The target was the addiction module toxin RelE from Acidobacteriota.

Target sequence: MPPPLKPVIWLGDSLRELKTFPAAVQDEMGFAIYLAQCRQKHVSAKPLKGLGAGVLEVVSDHRAGTFRAVYTVRFADRVYVLHAFQKKSETGVATPKADIDLIAQRLKQAAALNAQKG

Starting binder sequence: ELVLSEIVRILFEDDEVLFEAELGDDYEIFIHIVRINETFLAARVLMRRKGSDGEPRIVGVVRIRGPLDEDNAFELAKEVLSRTSDKIREFR

Modelled complex:
Amino acid sequence: MPPPLKPVIWLGDSLRELKTFPAAVQDEMGFAIYLAQCRQKHVSAKPLKGLGAGVLEVVSDHRAGTFRAVYTVRFADRVYVLHAFQKKSETGVATPKADIDLIAQRLKQAAALNAQKG
Amino acid sequence: ELVLSEIVRILFEDDEVLFEAELGDDYEIFIHIVRINETFLAARVLMRRKGSDGEPRIVGVVRIRGPLDEDNAFELAKEVLSRTSDKIREFR
């Protein structure tokens, strides 16, 4: 019997935000999250520094802008999607402070939820 | 080109299907297809040697165009096998 896919828990408005992205972006991010559910890593996923191990960011470049999704791989049995957002077309690869702060807040929520459910 | 030697079980749900089958005399193969959005499905292919106690290992993961329903599930599995055939051969 194959191992089950990790369930996905969408925190805050992350699912609603992702659904506003262009279809091609939603597709790429959905596949990245699916790979995490399989305990695999999307080729474009990179660790998000400053938040400990097991937090990944996938970046999807599109004509409409650059989109990002941040999710966890640190938990054995669940994937938590912490944030999905569009980075404005400005220079720099760093995630804006407001988005980092929200991600950190939701990472704490994910850890609490994960401890409750095992 | 790859042909399943025997389909042991097919489990169909609204958003997923699991094929459990045999590949040749020596391997079990699992093809798990899941709907990830309105247009696309994701599929993982897992294999293990028959008689093994271990969990099957992923040999390939692909994205394929939907829809997913009982009428096309077998054709989807054939497409998944076609796309992962090199990785299946390397596993063996």

All structures and effects described here were computed by predicting and comparing complexes, and none was measured.

Round 1 introduced Asn37Trp, which was predicted to improve binding. Asn37, on the binder's third strand, had hydrogen-bonded to the target's Asp27. Tryptophan gave up that bond but spread across the target's Trp10, Leu18, Lys19, Gln26 and Gly30. Its broad ring probably buried nonpolar surface that asparagine could not reach. This design became the parent, the running best on which later replacements were made.

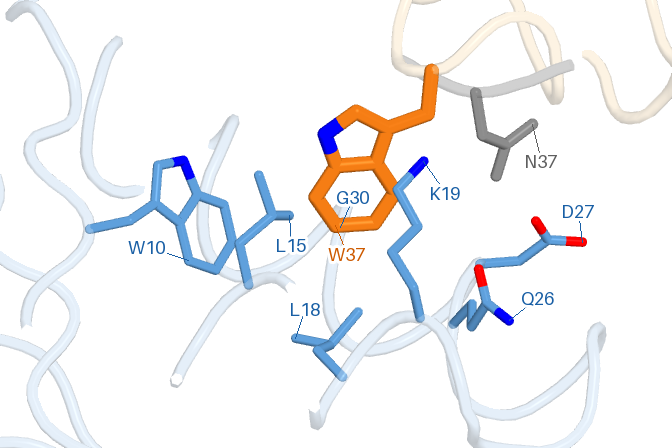
Asn37Trp near the target's Trp10, Leu18, Lys19, Gln26, Asp27 and Gly30, with the old side chain gray, the new one orange and target residues blue. In every panel, a dashed line is a polar contact in that particular model; only those that persist from model to model count as bonds in the text.

In round 2, Phe30Met was expected to reduce affinity. Phe30, also on the third strand, had rested against the target's Pro2, whereas methionine only grazed Met1 and Pro2. Aromatic rings stack well against proline, which may explain the loss. The parent kept Phe30.

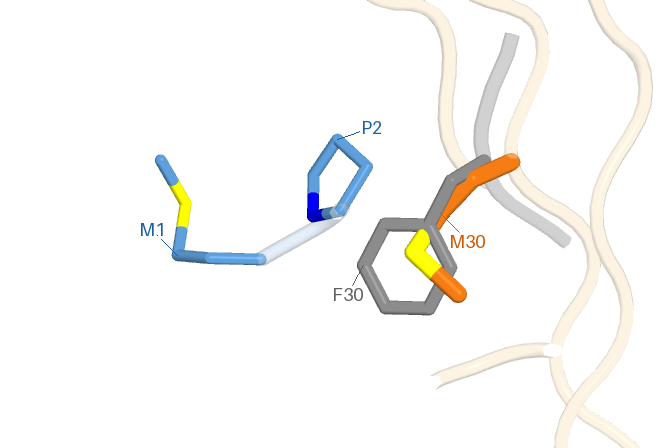
Phe30Met beside the target's Met1 and Pro2.

His32Ile, in round 3, was predicted to be harmful. Histidine had lain against Leu5 in the target's N-terminal loop, but isoleucine touched Pro2 instead. The binder's Arg44 also traded its hydrogen bond to the backbone of the target's Pro3 for one to Tyr34. A greasier side chain apparently could not make up for this shift, and it was dropped.

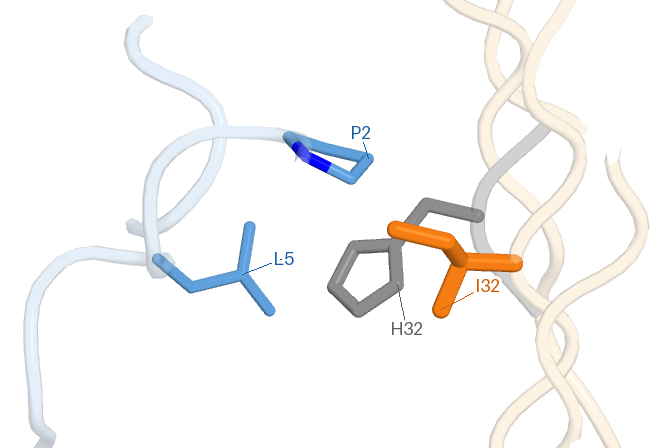
His32Ile with the target's Pro2 and Leu5.

Round 4 tested Ile58Val, which was expected to hurt. From the fifth strand, isoleucine had reached the target's Cys38 and Gln40. Valine, one carbon smaller, reached only Gln40, suggesting that side-chain length mattered here. Ile58 stayed.

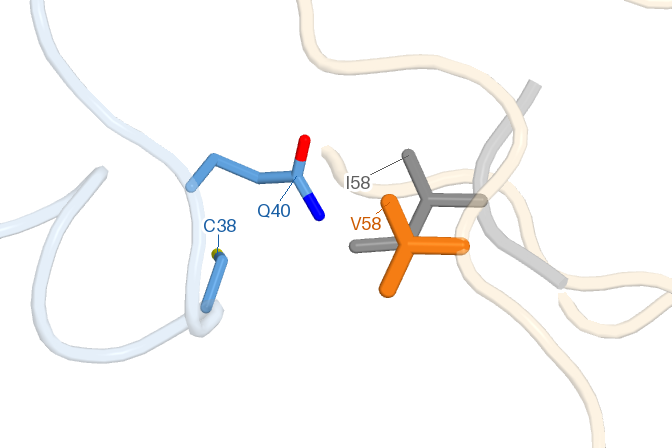
Ile58Val with the target's Cys38 and Gln40.

Phe40Lys/Val61Ile, in round 5, was expected to enhance affinity. On the fourth strand, Phe40 had covered the target's Asp27, Gly30 and Phe31, while lysine concentrated on Asp27 and formed a salt bridge. On the fifth strand, Ile61 kept valine's contacts with the target's Phe31 and Leu35 and exchanged Tyr34 for Cys38 and Gln40. Either the charge pair or the longer nonpolar reach could have helped, and both replacements entered the parent.

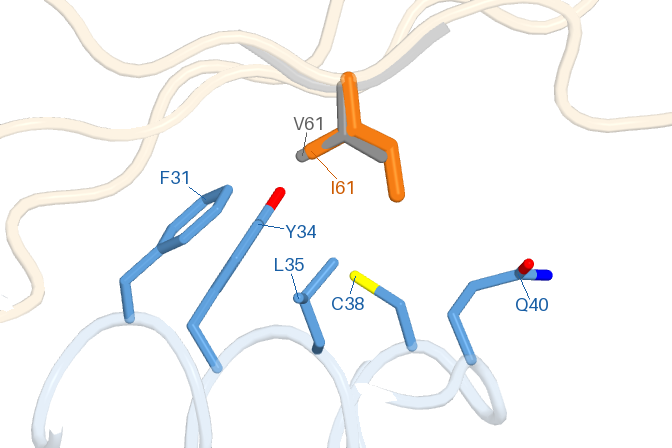
Val61Ile among the target's Phe31, Tyr34, Leu35, Cys38 and Gln40.

Round 6 combined Phe30Trp/Lys40Phe/Ala42Gly and was predicted to impair binding severely. Trp30 added the target's Met1 to the existing Pro2 contact, and Phe40 swapped the Asp27 salt bridge for contact with Gly30 and Phe31. Ala42, on the fourth strand, had nestled against the target's Phe31 and Tyr34, but glycine scarcely met Tyr34. The binder's Ile36 also lost Phe31. No single replacement could be blamed, and the set was discarded.

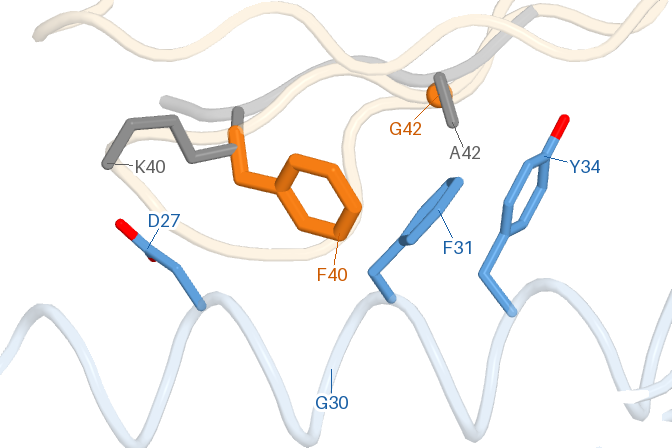
Lys40Phe and Ala42Gly with the target's Asp27, Gly30, Phe31 and Tyr34.

Affinity was expected to fall with Arg63Pro in round 7. Both arginine and proline at this fifth-strand position leaned on the target's Phe31, so the contacts offered little explanation. Proline removes a positive charge and restricts the backbone, either of which might have been costly in this setting. The parent was unchanged.

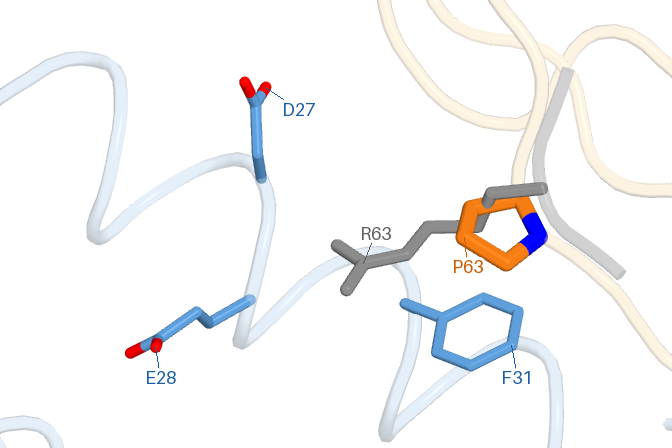
Arg63Pro near the target's Asp27, Glu28 and Phe31.

Val34Ile/Trp37Gln, in round 8, was predicted to be very damaging. On the third strand, Ile34 retained valine's contact with the target's Leu5 and added Tyr34. Gln37 preserved the hydrogen bond that tryptophan made to the target's Gln26 in this parent, but lost the packing against Trp10, Leu15, Leu18 and Lys19. Uncovering that patch was the likely cost, and the pair was rejected.

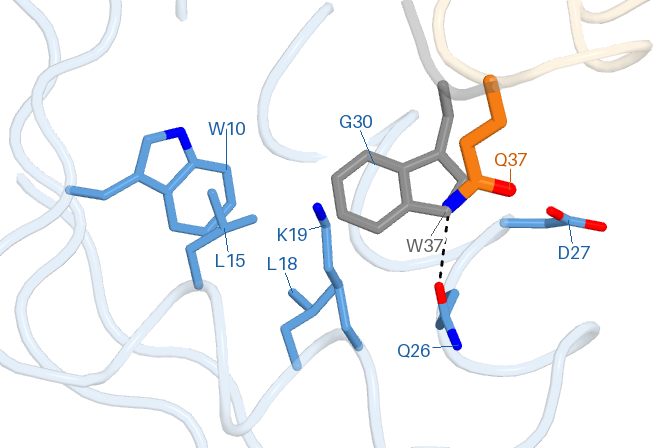
Trp37Gln with the target's Trp10, Leu15, Leu18, Lys19 and Gln26.

Round 9 tried Val34Ile/Trp37Tyr, which was likewise expected to reduce affinity sharply. Ile34 behaved as before, while Tyr37 left the patch and only brushed the target's Gln26. Aromatic character alone seemed insufficient without tryptophan's larger double ring, although Val34Ile was shared with the previous round and might have contributed. Neither replacement was kept.

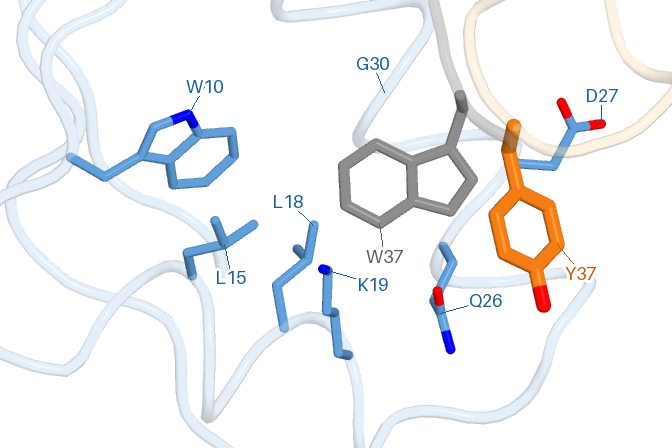
Trp37Tyr with the target's Trp10, Leu15, Leu18, Lys19 and Gln26.

In round 10, Ala42Val/Ala43Glu/Arg48Tyr, all on the fourth strand, was predicted to be highly harmful. Ala42 had fitted against the target's Phe31 and Tyr34, while Ala43 and Arg48 had been only marginally in touch with Tyr34 and Met1, respectively. The variant could not be placed reliably on the target, so its contacts were unknown. Crowding by valine was one possible cause, and the parent stood.

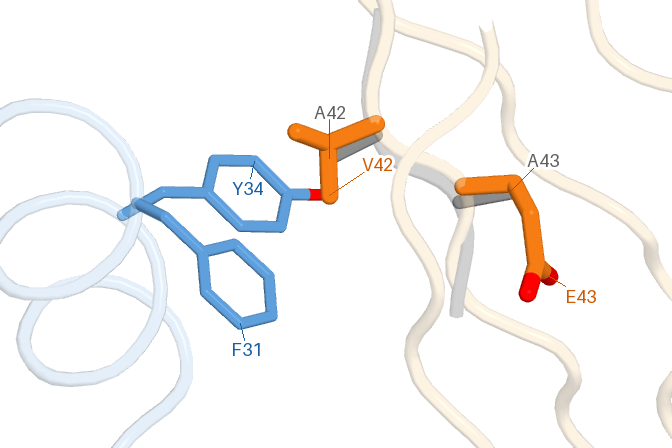
Ala42Val and Ala43Glu beside the target's Phe31 and Tyr34.

Ala42Ser alone, in round 11, was expected to hurt badly. Serine still met the target's Tyr34 but lost Phe31, as did the binder's Ile36. The added hydroxyl probably suited this tight aromatic surface poorly, since burying a polar group is costly without a hydrogen-bond partner. Alanine was retained.

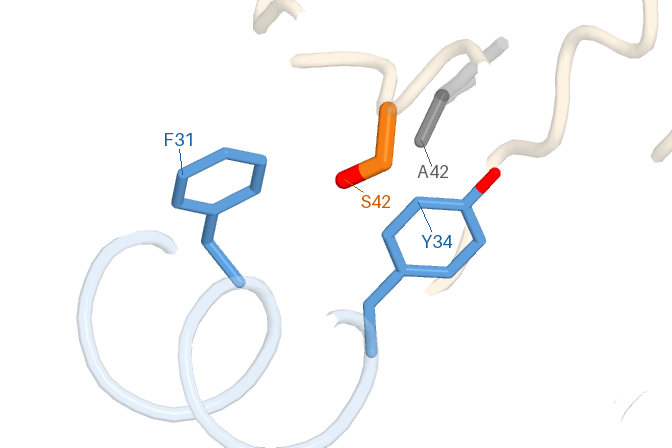
Ala42Ser beside the target's Phe31 and Tyr34.

Round 12 brought Glu20Met/Ile58Met, which was predicted to be harmless but no improvement. Glu20, on the second strand, had hardly reached the target's Met1, and its replacement found no lasting partner. Met58 touched the target's Cys38 as well as Gln40, the residue isoleucine contacted in this parent. The extra contact brought no evident benefit, so the parent remained.

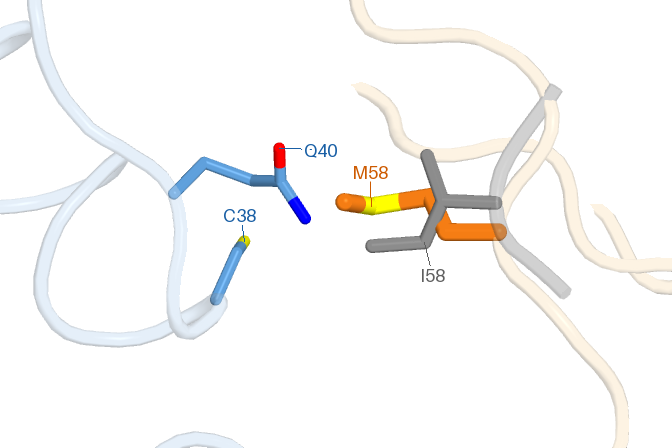
Ile58Met with the target's Cys38 and Gln40.

Binding was predicted to be greatly impaired by Glu20Lys/Phe30Glu/Arg44Lys in round 13. Neither Lys20 nor Glu30 held a stable contact, so the ring against the target's Pro2 was gone. Arg44, on the fourth strand, had hydrogen-bonded to the backbone of the target's Pro3 and lain along Leu5; lysine lost the bond and merely skimmed Leu5, Tyr34 and Cys38. The binder's Leu18 and His32 also let go of the target's N-terminal loop. A general loosening there probably explained the result, and the set was dropped.

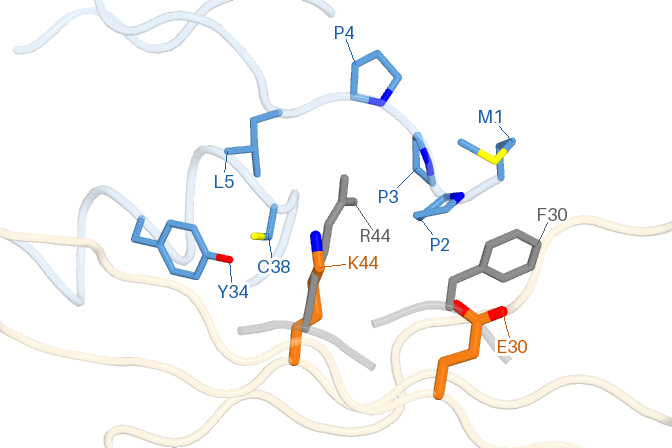
Arg44Lys and Phe30Glu with the target's Met1, Pro2, Pro3, Leu5, Tyr34 and Cys38.

Round 14 combined Lys40Phe/Ala42Gly/Arg63Pro and was expected to enhance affinity greatly. Phe40 gave up lysine's salt bridge and lay against the target's Asp27 and Phe31, but the binder's Arg65 now paired with Asp27. Gly42 lost alanine's contact with Phe31 and only grazed Tyr34, while Pro63, like arginine, touched Phe31. The binder's Ile36 and Trp37 both gained the target's Gly30, hinting that the sheet had settled closer to the helix. Each replacement had appeared in a losing design in round 6 or 7, so the benefit seemed to depend on their combination. All three were carried into the new parent.

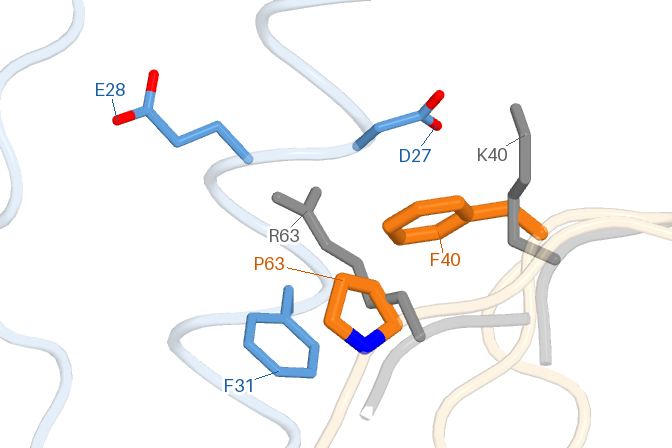
Lys40Phe and Arg63Pro near the target's Asp27, Glu28 and Phe31.

Trp37Tyr/Pro56Thr/Ile58His, in round 15, was predicted to be damaging. Tyr37 hydrogen-bonded to the target's Ala23 backbone and to Asp27 and still touched Gln26, but abandoned Trp10, Leu18 and Gly30. Loop position 56 and strand position 58 made only faint contacts before and after. The new polar bonds apparently did not repay the lost tryptophan packing, and the parent was kept.

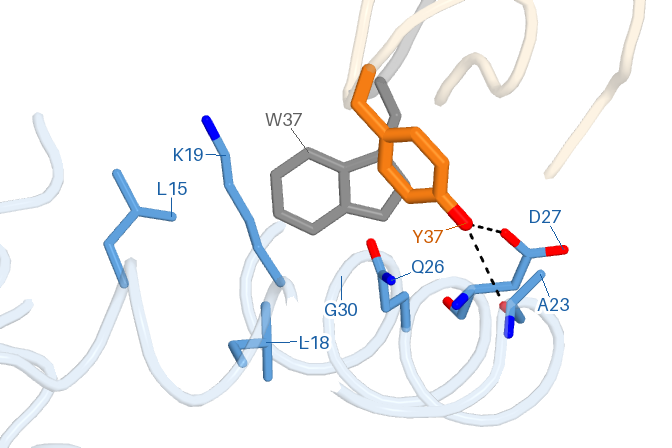
Trp37Tyr with the target's Leu18, Ala23, Gln26, Asp27 and Gly30.

In round 16, His32Leu was expected to reduce affinity. Like isoleucine earlier, leucine moved from the target's Leu5 to Pro2, and this time the binder's Leu18 lost the target's Met1 and Pro2. Histidine's flat, polar ring seemed to fit this site better than either aliphatic side chain, and it stayed.

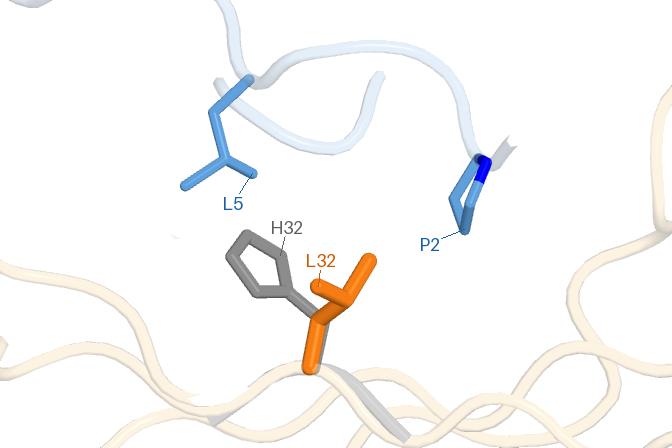
His32Leu with the target's Pro2 and Leu5.

Round 17 tested Ile36Leu/Leu46Ile, which was predicted to impair binding. On the third strand, Ile36 had spanned the target's Gly30, Phe31 and Tyr34, whereas leucine kept only Tyr34. Position 46, on the fourth strand, touched the target's Pro2 either way. The binder's His32 also lost Leu5, and Arg44 lost its backbone hydrogen bond to Tyr34. Altered branching at position 36 was a plausible cause, and the pair was set aside.

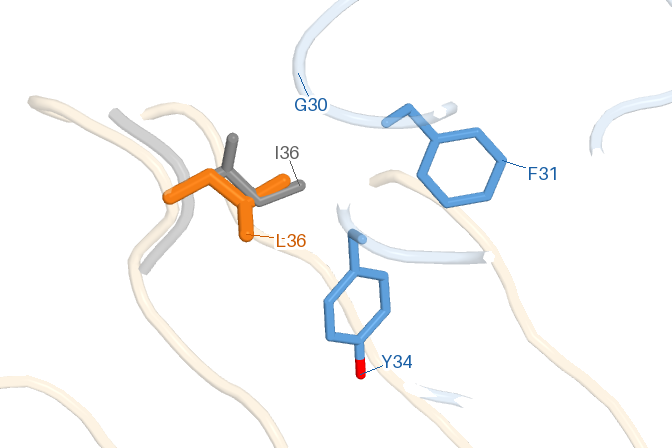
Ile36Leu with the target's Gly30, Phe31 and Tyr34.

Arg9Leu/Phe30Met, in round 18, was predicted to be tolerated, with essentially no change. Arg9, on the first strand, had only brushed the target's Met1, and leucine made no consistent contact. Met30 kept Pro2 and added Met1, a closer fit than in round 2, suggesting that methionine's effect depended on its surroundings. With no gain, the parent was retained.

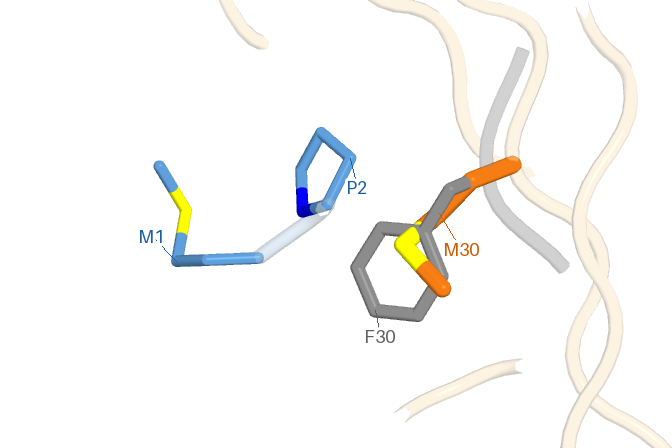
Phe30Met beside the target's Met1 and Pro2.

The best design was the one from round 14. It differed from the start by Asn37Trp/Ala42Gly/Val61Ile/Arg63Pro, with position 40 back at phenylalanine. Its interface was modelled with confidence, and it was predicted to bind far better than the starting binder.

Final binder sequence: ELVLSEIVRILFEDDEVLFEAELGDDYEIFIHIVRIWETFLGARVLMRRKGSDGEPRIVGIVPIRGPLDEDNAFELAKEVLSRTSDKIREFR

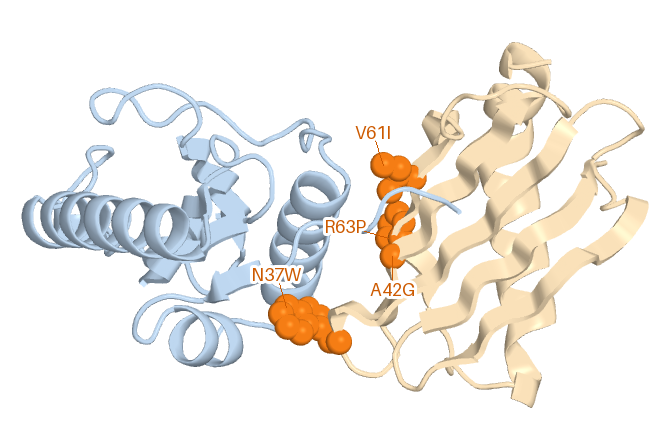
The whole final complex, with the target pale blue, the binder pale orange and side chains that differ from the start as orange spheres.

For this target, the predictions favored a large tryptophan ring at binder position 37, covering the target's Trp10, Leu18, Gln26 and Gly30. Along the target's helix from Asp27 to Cys38, they favored close nonpolar packing by the binder's Ile36, Phe40, Ile61 and Pro63, with a positive partner for Asp27, finally Arg65. Position 42 needed to be small and nonpolar, and glycine there was favored only together with Phe40 and Pro63. At the target's N-terminal loop, the favored arrangement placed the binder's Leu18, Phe30 and Leu46 against Pro2, His32 and Val34 against Leu5, and Arg44 in a hydrogen bond with the Pro3 backbone.

The predictions argued against smaller or more polar residues at binder position 37, serine at 42, branched aliphatic residues at 32 and shortening Ile58 to valine. With less certainty, because they came in combinations, they also disfavored valine at 42, leucine at 36, glutamate at 30 and lysine at 44.